Substitutions in a minibinder against an actinomycete SDR family oxidoreductase

The starting design was a 67-residue minibinder that laid one of its β-strands along a strand of its target, an SDR family NAD(P)-dependent oxidoreductase from Actinomycetes. All structures and effects on binding described here came from a predictive model, not from laboratory measurement.

Target sequence: MVRWRTHRVPPANLQPQLDFYLHGAIHAVRQVVPDMITARTGTILVTTGGGSVSPVPALANITLAAAGLRNWTLNLHNELKPHNIYVAHIAISAWIGAGHPDAAPDVIAWAYTDLYETRTEPELHYVALDSRA

Starting binder sequence: MLKFVFPFFTLSIEIDDDGRLRIRLESVDFDDFDFFNFVIIITNDKIRVFFFDEDKNSYKYAARVFD

Here is the predicted structure of the unmutated complex.
Amino acid sequence: MVRWRTHRVPPANLQPQLDFYLHGAIHAVRQVVPDMITARTGTILVTTGGGSVSPVPALANITLAAAGLRNWTLNLHNELKPHNIYVAHIAISAWIGAGHPDAAPDVIAWAYTDLYETRTEPELHYVALDSRA
Amino acid sequence: MLKFVFPFFTLSIEIDDDGRLRIRLESVDFDDFDFFNFVIIITNDKIRVFFFDEDKNSYKYAARVFD
Repeated sequence: MVRWRTHRVPPANLQPQLDFYLHGAIHAVRQVVPDMITARTGTILVTTGGGSVSPVPALANITLAAAGLRNWTLNLHNELKPHNIYVAHIAISAWIGAGHPDAAPDVIAWAYTDLYETRTEPELHYVALDSRA
Repeated sequence: MLKFVFPFFTLSIEIDDDGRLRIRLESVDFDDFDFFNFVIIITNDKIRVFFFDEDKNSYKYAARVFD
């Protein structure tokens, strides 16, 4: 994956990020949504890195595509709610398993369980980074 | 327990002692902020996972679980 700083991103080189991060996820969801609507049941959990929510200037091409997927997912949450389908976006700002107590896989897993069971919030920004204060 | 092993992390799905669905993310090796997109789709009888691997153009991985 080619990484581009914000001021250096050529427009033509954004297309691979859009194709892989954004269009791929949309295509996968489109394959299952008609059957879920018919069955009036299901849960769709879309995970991105935290760059979808909090800008990362050194990764502008990757985070741009992730921000697009985030917005699309939030729209889908509203659109599918009348069909009894729960959709949520999870943005992870954590080095998973690297020592921060809230970044432990078991701890992060409870956040997914809570979303799945409660079926209300369209988005969770899970942050487990050093606060520096 | 069902495991989905990806190049840089493992996704584990299990039913705990209370009968609750647990979805775990495990990190293996990351250099910087690792941005990955994956989609978990859960219906009454199966779980699907789609992951877009940077080693493949437009790659997907899907696995199914039946109860």

Binder F38, I40 and I42, in the fourth strand, formed backbone hydrogen bonds with target T47, L45 and T43. On one side, binder V39, I41, F50 and F52 faced the target helix bearing A25, A28 and V32. On the other, the binder's third strand lay against the helix bearing Y112 and Y116, with salt bridges from binder R20 to target E117 and from binder R24 to target D106. Binder loop residues F30 and F33 rested on target W95. Each round applied substitutions to the best binder so far, the incumbent.

Round 1 combined E54K, N57S and S58A. Binder E54 had rested on target M1 and N57 on target F20, which S58 only grazed. The model suggested that the substitutions left affinity about where it was, and the starting design stayed. K54 scarcely reached M1, and S57 and A58 made no lasting contact, so these peripheral interactions probably contributed little.

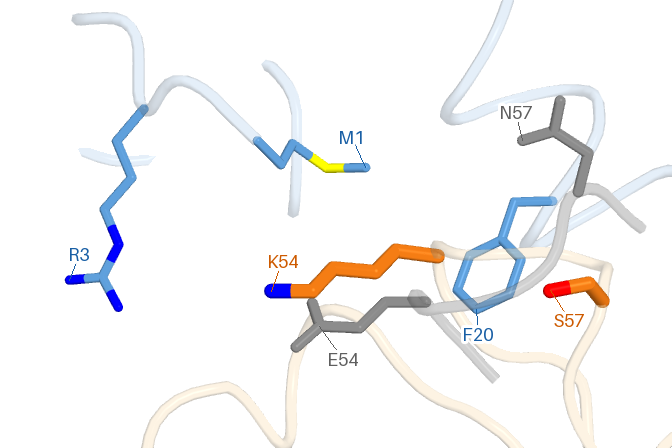
E54K and N57S with target M1, R3 and F20; in all close-ups, old side chains are gray, new ones orange and target residues blue. Throughout, dashed lines are the polar contacts of just the one model drawn; some don't hold up in repeat predictions, and the text doesn't count them.

Round 2 tested D16I in the second strand, where the aspartate had only brushed target W110. Predicted binding deteriorated relative to the incumbent, and the substitution was dropped. Isoleucine made no better contact with W110, and binder R20 lost its packing there, although new contacts appeared elsewhere. The contacts did not clearly explain the result.

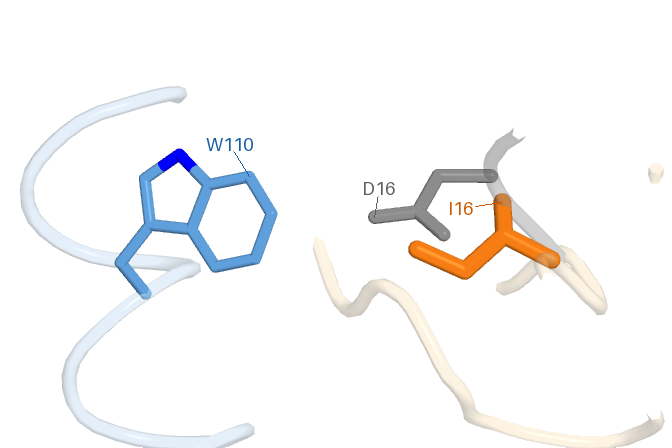
D16I with target W110.

Round 3 introduced V39I in the pairing strand, where valine had packed against target A25 and V46. The variant was predicted to be a better binder and became the incumbent. Isoleucine kept both contacts and also reached target V29, while binder F38 gained packing on target Y112. The extra carbon probably filled hydrophobic space between the target's helix and strand, while retaining the β-branching that suits a sheet.

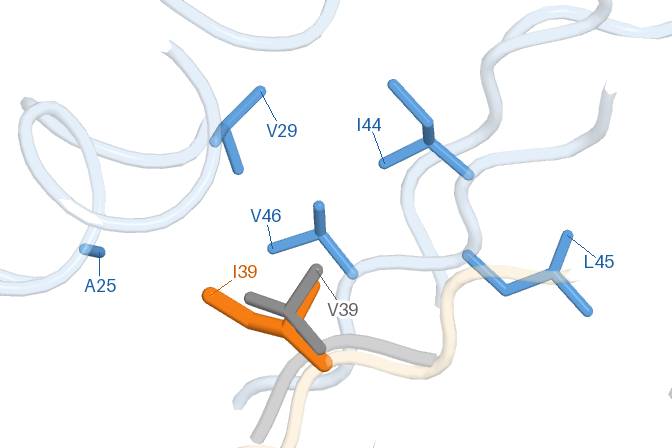
V39I with target A25, V29, I44, L45 and V46.

Round 4 made the loop substitution F33E, replacing a ring that lay on target I92, S93 and W95. Computed affinity was roughly maintained, and the incumbent stood. Glutamate left that patch and only skimmed target R3, suggesting that the aromatic packing was dispensable.

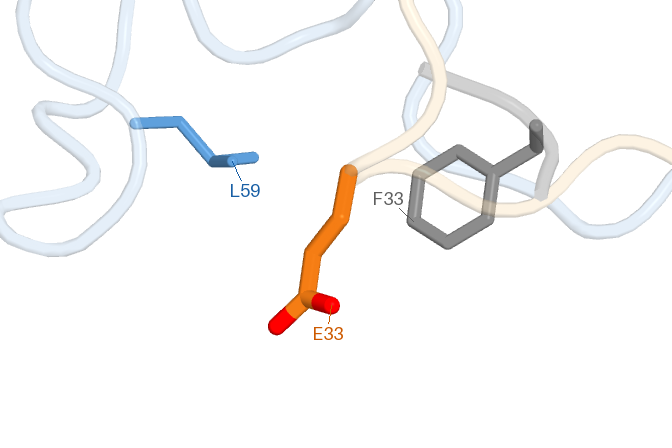
F33E with target L59, the old binder overlaid on the new pose.

Round 5 examined F38M. The phenylalanine had paired with target T47 through its backbone and packed against T47 and Y112. Predicted binding strength seemed level with the incumbent's, and F38 was retained. Methionine preserved the backbone pairing and the Y112 contact, so a flexible nonpolar chain could apparently stand in for the ring.

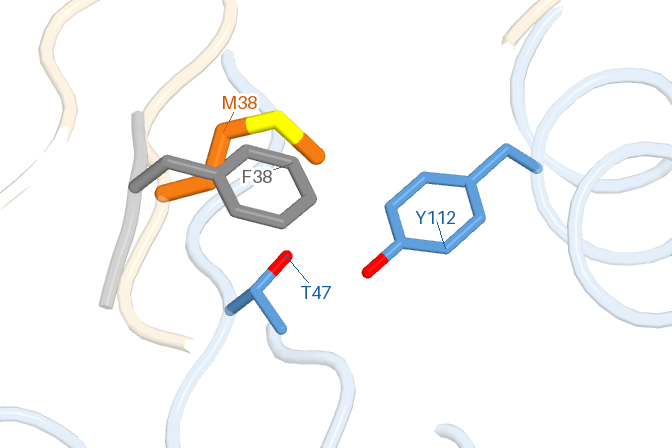
F38M with target T47 and Y112.

Round 6 brought together F33I, N44G and F50A. Binder F33 had covered target I92, S93 and W95, N44 had grazed target T41, and F50 had rested on target A28. For this combination, modelled binding was steady, and nothing was carried forward. I33 lay against target S93, A94, W95 and L129, G44 made no stable contact, and A50 hardly reached A28. The ring at binder position 50 seemed inessential, although compensation among the substitutions could not be excluded.

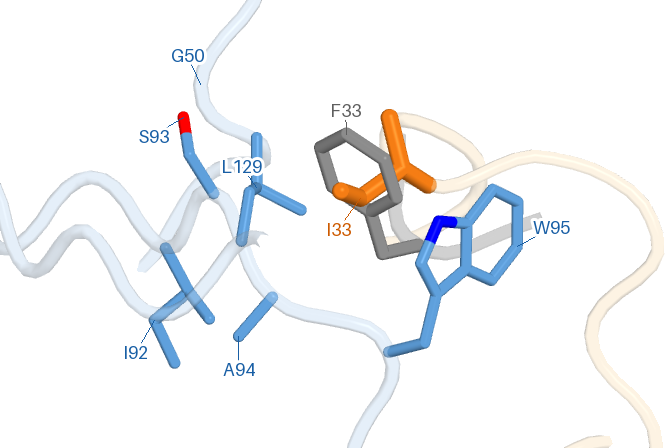
F33I with target G50, I92, S93, A94, W95 and L129.

Round 7 combined L25Y, I42R and F50M. Binder L25 had touched target Y112, I42 had paired with target T43 and packed on Y116, and F50 had contacted target A28. The model suggested far lower affinity, and the set was rejected. The variant could not be placed reliably on the target, so no new contacts could be read. A bulky tyrosine or a charged arginine may have disrupted the hydrophobic packing along the Y112 helix, but no single substitution could be blamed.

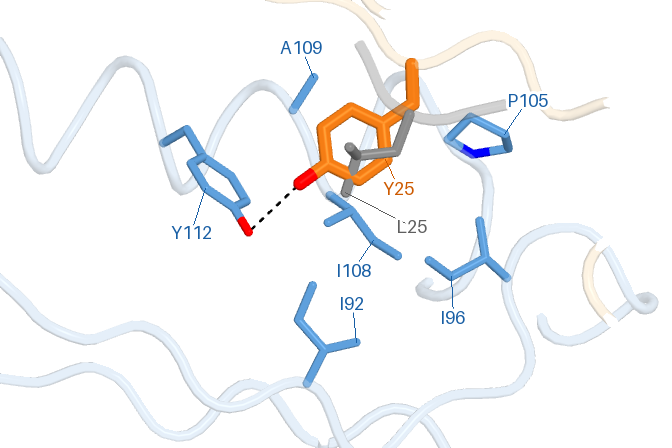
L25Y with target I92, I96, P105, I108, A109 and Y112.

Round 8 tested F52Y in the fifth strand, where the ring had met target M1, F20 and Y21. Predicted binding held steady, leaving the incumbent in place. Tyrosine lost M1 but kept both aromatic partners, which probably explained why the added hydroxyl mattered little.

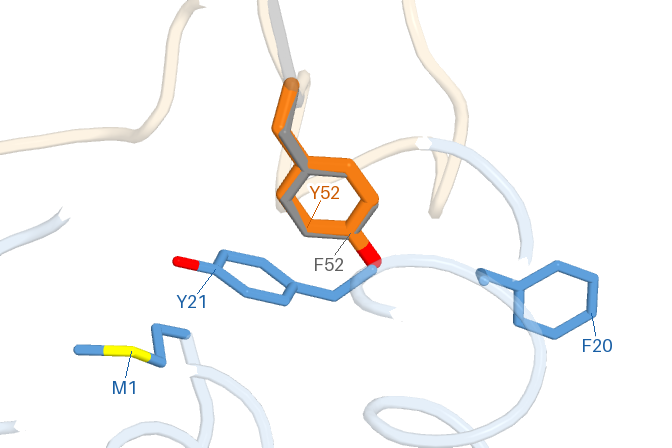
F52Y with target M1, F20 and Y21.

Round 9 applied R24H, I39L and F52L. Binder R24 had formed a salt bridge with target D106 and packed on A109, I39 had contacted target A25, V29 and V46, and F52 had met target M1, F20 and Y21. The variant was predicted to be a worse binder and was discarded. H24 replaced the salt bridge with a hydrogen bond, L39 no longer reached V29, and L52 kept only F20 and Y21. Weaker charge pairing, the different branching of leucine and the missing ring could each have contributed.

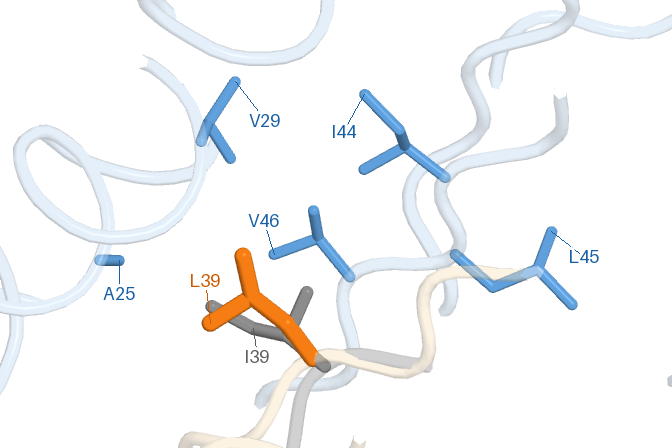
I39L with target A25, V29, I44, L45 and V46.

Round 10 made I23V in the third strand, at a residue packed against target Y112. Computed affinity improved, and this variant became the incumbent. Valine kept Y112, while binder I15, E26 and F30 gained packing on target Y116, P105 and W95, respectively. The smaller side chain may have let the sheet settle more snugly against the target.

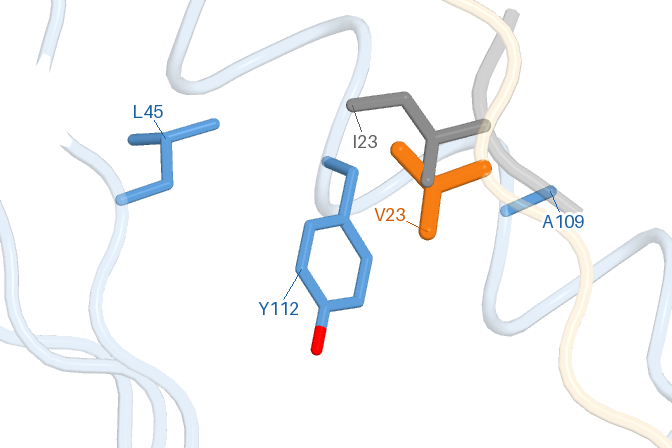
I23V with target L45, A109 and Y112.

Round 11 combined F30P, D32P and E54H. Binder F30 had rested on target W95, D32 had formed a salt bridge with target R3, and E54 had touched target M1. Predicted binding strength was higher than the incumbent's, and all three were carried forward. P30 packed on target W95 and A98, P32 grazed W95, and H54 brushed target Q17 and I62. Binder F33 and F36 gained contacts with target G50 and I96, respectively. Prolines restrict the backbone and may have held the loop in a favorable shape, outweighing the lost salt bridge, but no substitution was tested alone.

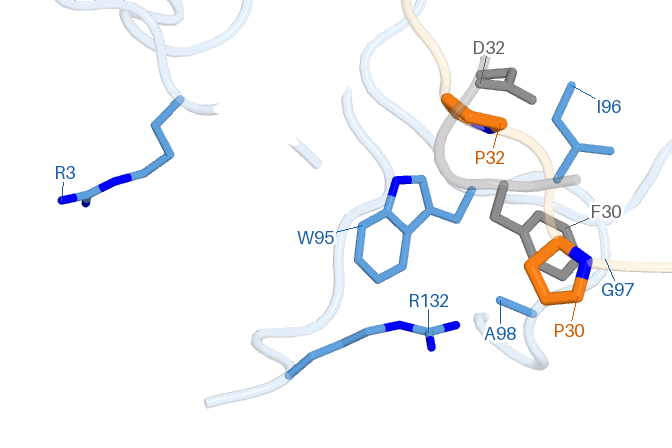
F30P and D32P with target R3, W95, I96, G97, A98 and R132.

Round 12 introduced F33M, F52L and Y59Q. Binder F33 had spanned target G50, I92 through W95, and L129, and F52 had met target F20 and Y21. Binder Y59 had packed on target Y21, G24 and A25 and hydrogen-bonded to the Y21 backbone. For this set, modelled binding was lower, and the incumbent remained. M33 touched only target V56, L52 shifted to Y21 and A25, and Q59 barely reached the helix. Binder N37 also lost its hydrogen bond to Y21. Removing three rings together probably cost too much packing. F52L was shared with round 9, but neither round isolated it.

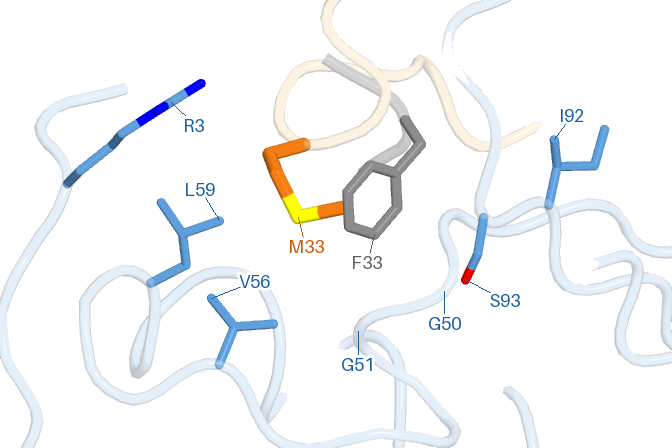
F33M with target R3, G50, G51, V56, L59, I92 and S93.

Round 13 tested Y59L alone, at the binder tyrosine that lay on target Y21, G24 and A25. The model suggested essentially unchanged affinity, and the tyrosine was kept. Leucine gave up the hydrogen bond and packing and only grazed target F20, implying that these contacts were not by themselves essential.

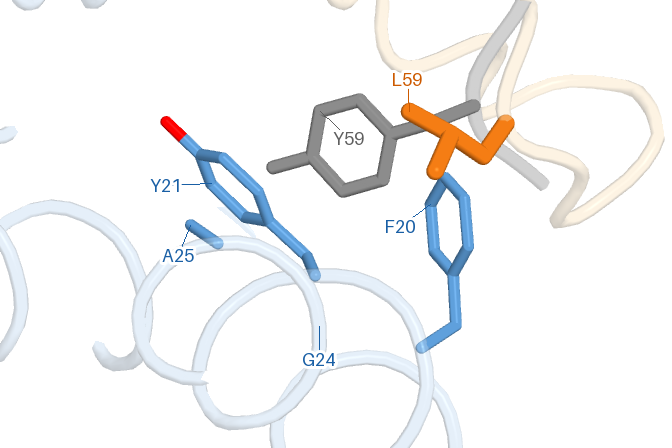
Y59L with target F20, Y21, G24 and A25.

Round 14 combined F33W, F36W and I41Y. Binder F33 had covered the patch around target W95, F36 had packed on target I92 and I96, and I41 had sat against target V32, M36 and I44. Predicted binding deteriorated sharply, and the set was rejected. W33 moved to target G50, V56 and L129, while W36 kept the same partners. Y41 also kept its partners, and added packing and a hydrogen bond to the backbone of target V29. The contacts did not account for so large a drop, though the larger side chains may have crowded the interface.

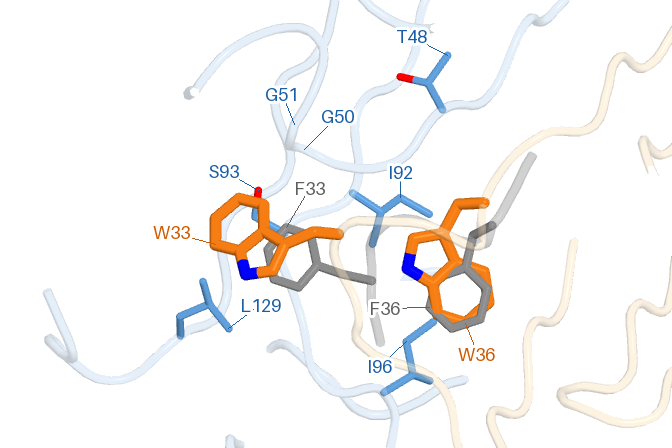
F33W and F36W with target T48, G50, G51, I92, S93, I96 and L129.

Round 15 made I39Q, at the isoleucine lodged among target A25, V29 and V46. The variant was predicted to bind less well than the incumbent and was dropped. Glutamine lost V29, and binder N37 lost its hydrogen bond to target Y21. A polar amide probably suited this nonpolar site poorly. Like valine and leucine, it failed to make the V29 contact.

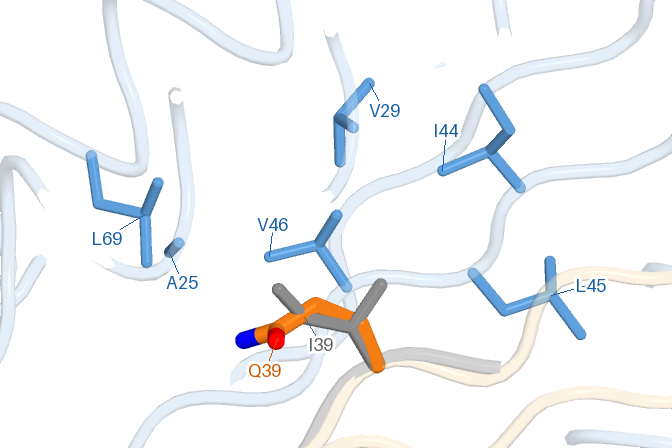
I39Q with target A25, V29, I44, L45, V46 and L69.

Round 16 tested F33L, replacing the ring that spanned target G50, I92 through W95, and L129. Computed affinity was about the same, and the incumbent stood. Leucine only skimmed target G49 and A94. As with F33E, the broad contact of this loop residue appeared to contribute little.

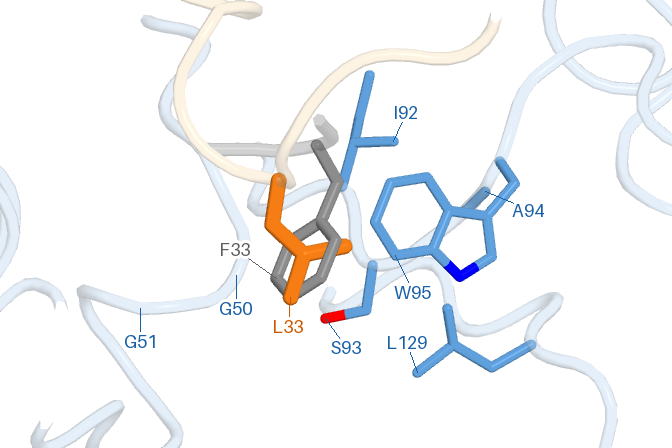
F33L with target G50, G51, I92, S93, A94, W95 and L129.

The best design was the round 11 variant, carrying I23V, F30P, D32P, V39I and E54H. It was predicted to bind far better than the starting design, with a confidently modelled interface.

Final binder sequence: MLKFVFPFFTLSIEIDDDGRLRVRLESVDPDPFDFFNFIIIITNDKIRVFFFDHDKNSYKYAARVFD

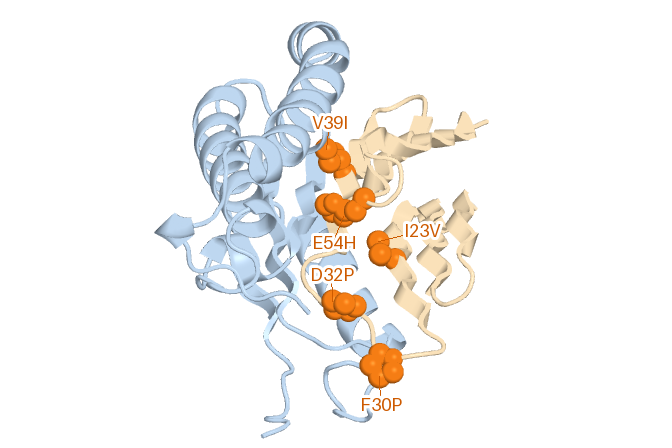
The final complex, with the target pale blue, the binder pale orange and side chains that differ from the start as orange spheres.

Overall, the predictions favored a binder strand paired through positions 38, 40 and 42 with target T47, L45 and T43, flanked by well-fitted hydrophobic side chains. The clearest preferences were isoleucine at binder position 39, reaching target V29, and valine at 23, against target Y112. Prolines at binder 30 and 32, near target W95, were favored as a set with H54. The best design also kept aliphatic residues at 25, 41 and 42, an aromatic ring at 52 facing target F20 and Y21, and R24 paired with target D106, although evidence that these were needed came only from combined substitutions. Binder positions 33, 38 and 59 tolerated single replacements without predicted gain. The predictions argued against glutamine at 39, isoleucine at 16, and combinations that added bulk or charge to the hydrophobic interface or removed several aromatic rings at once.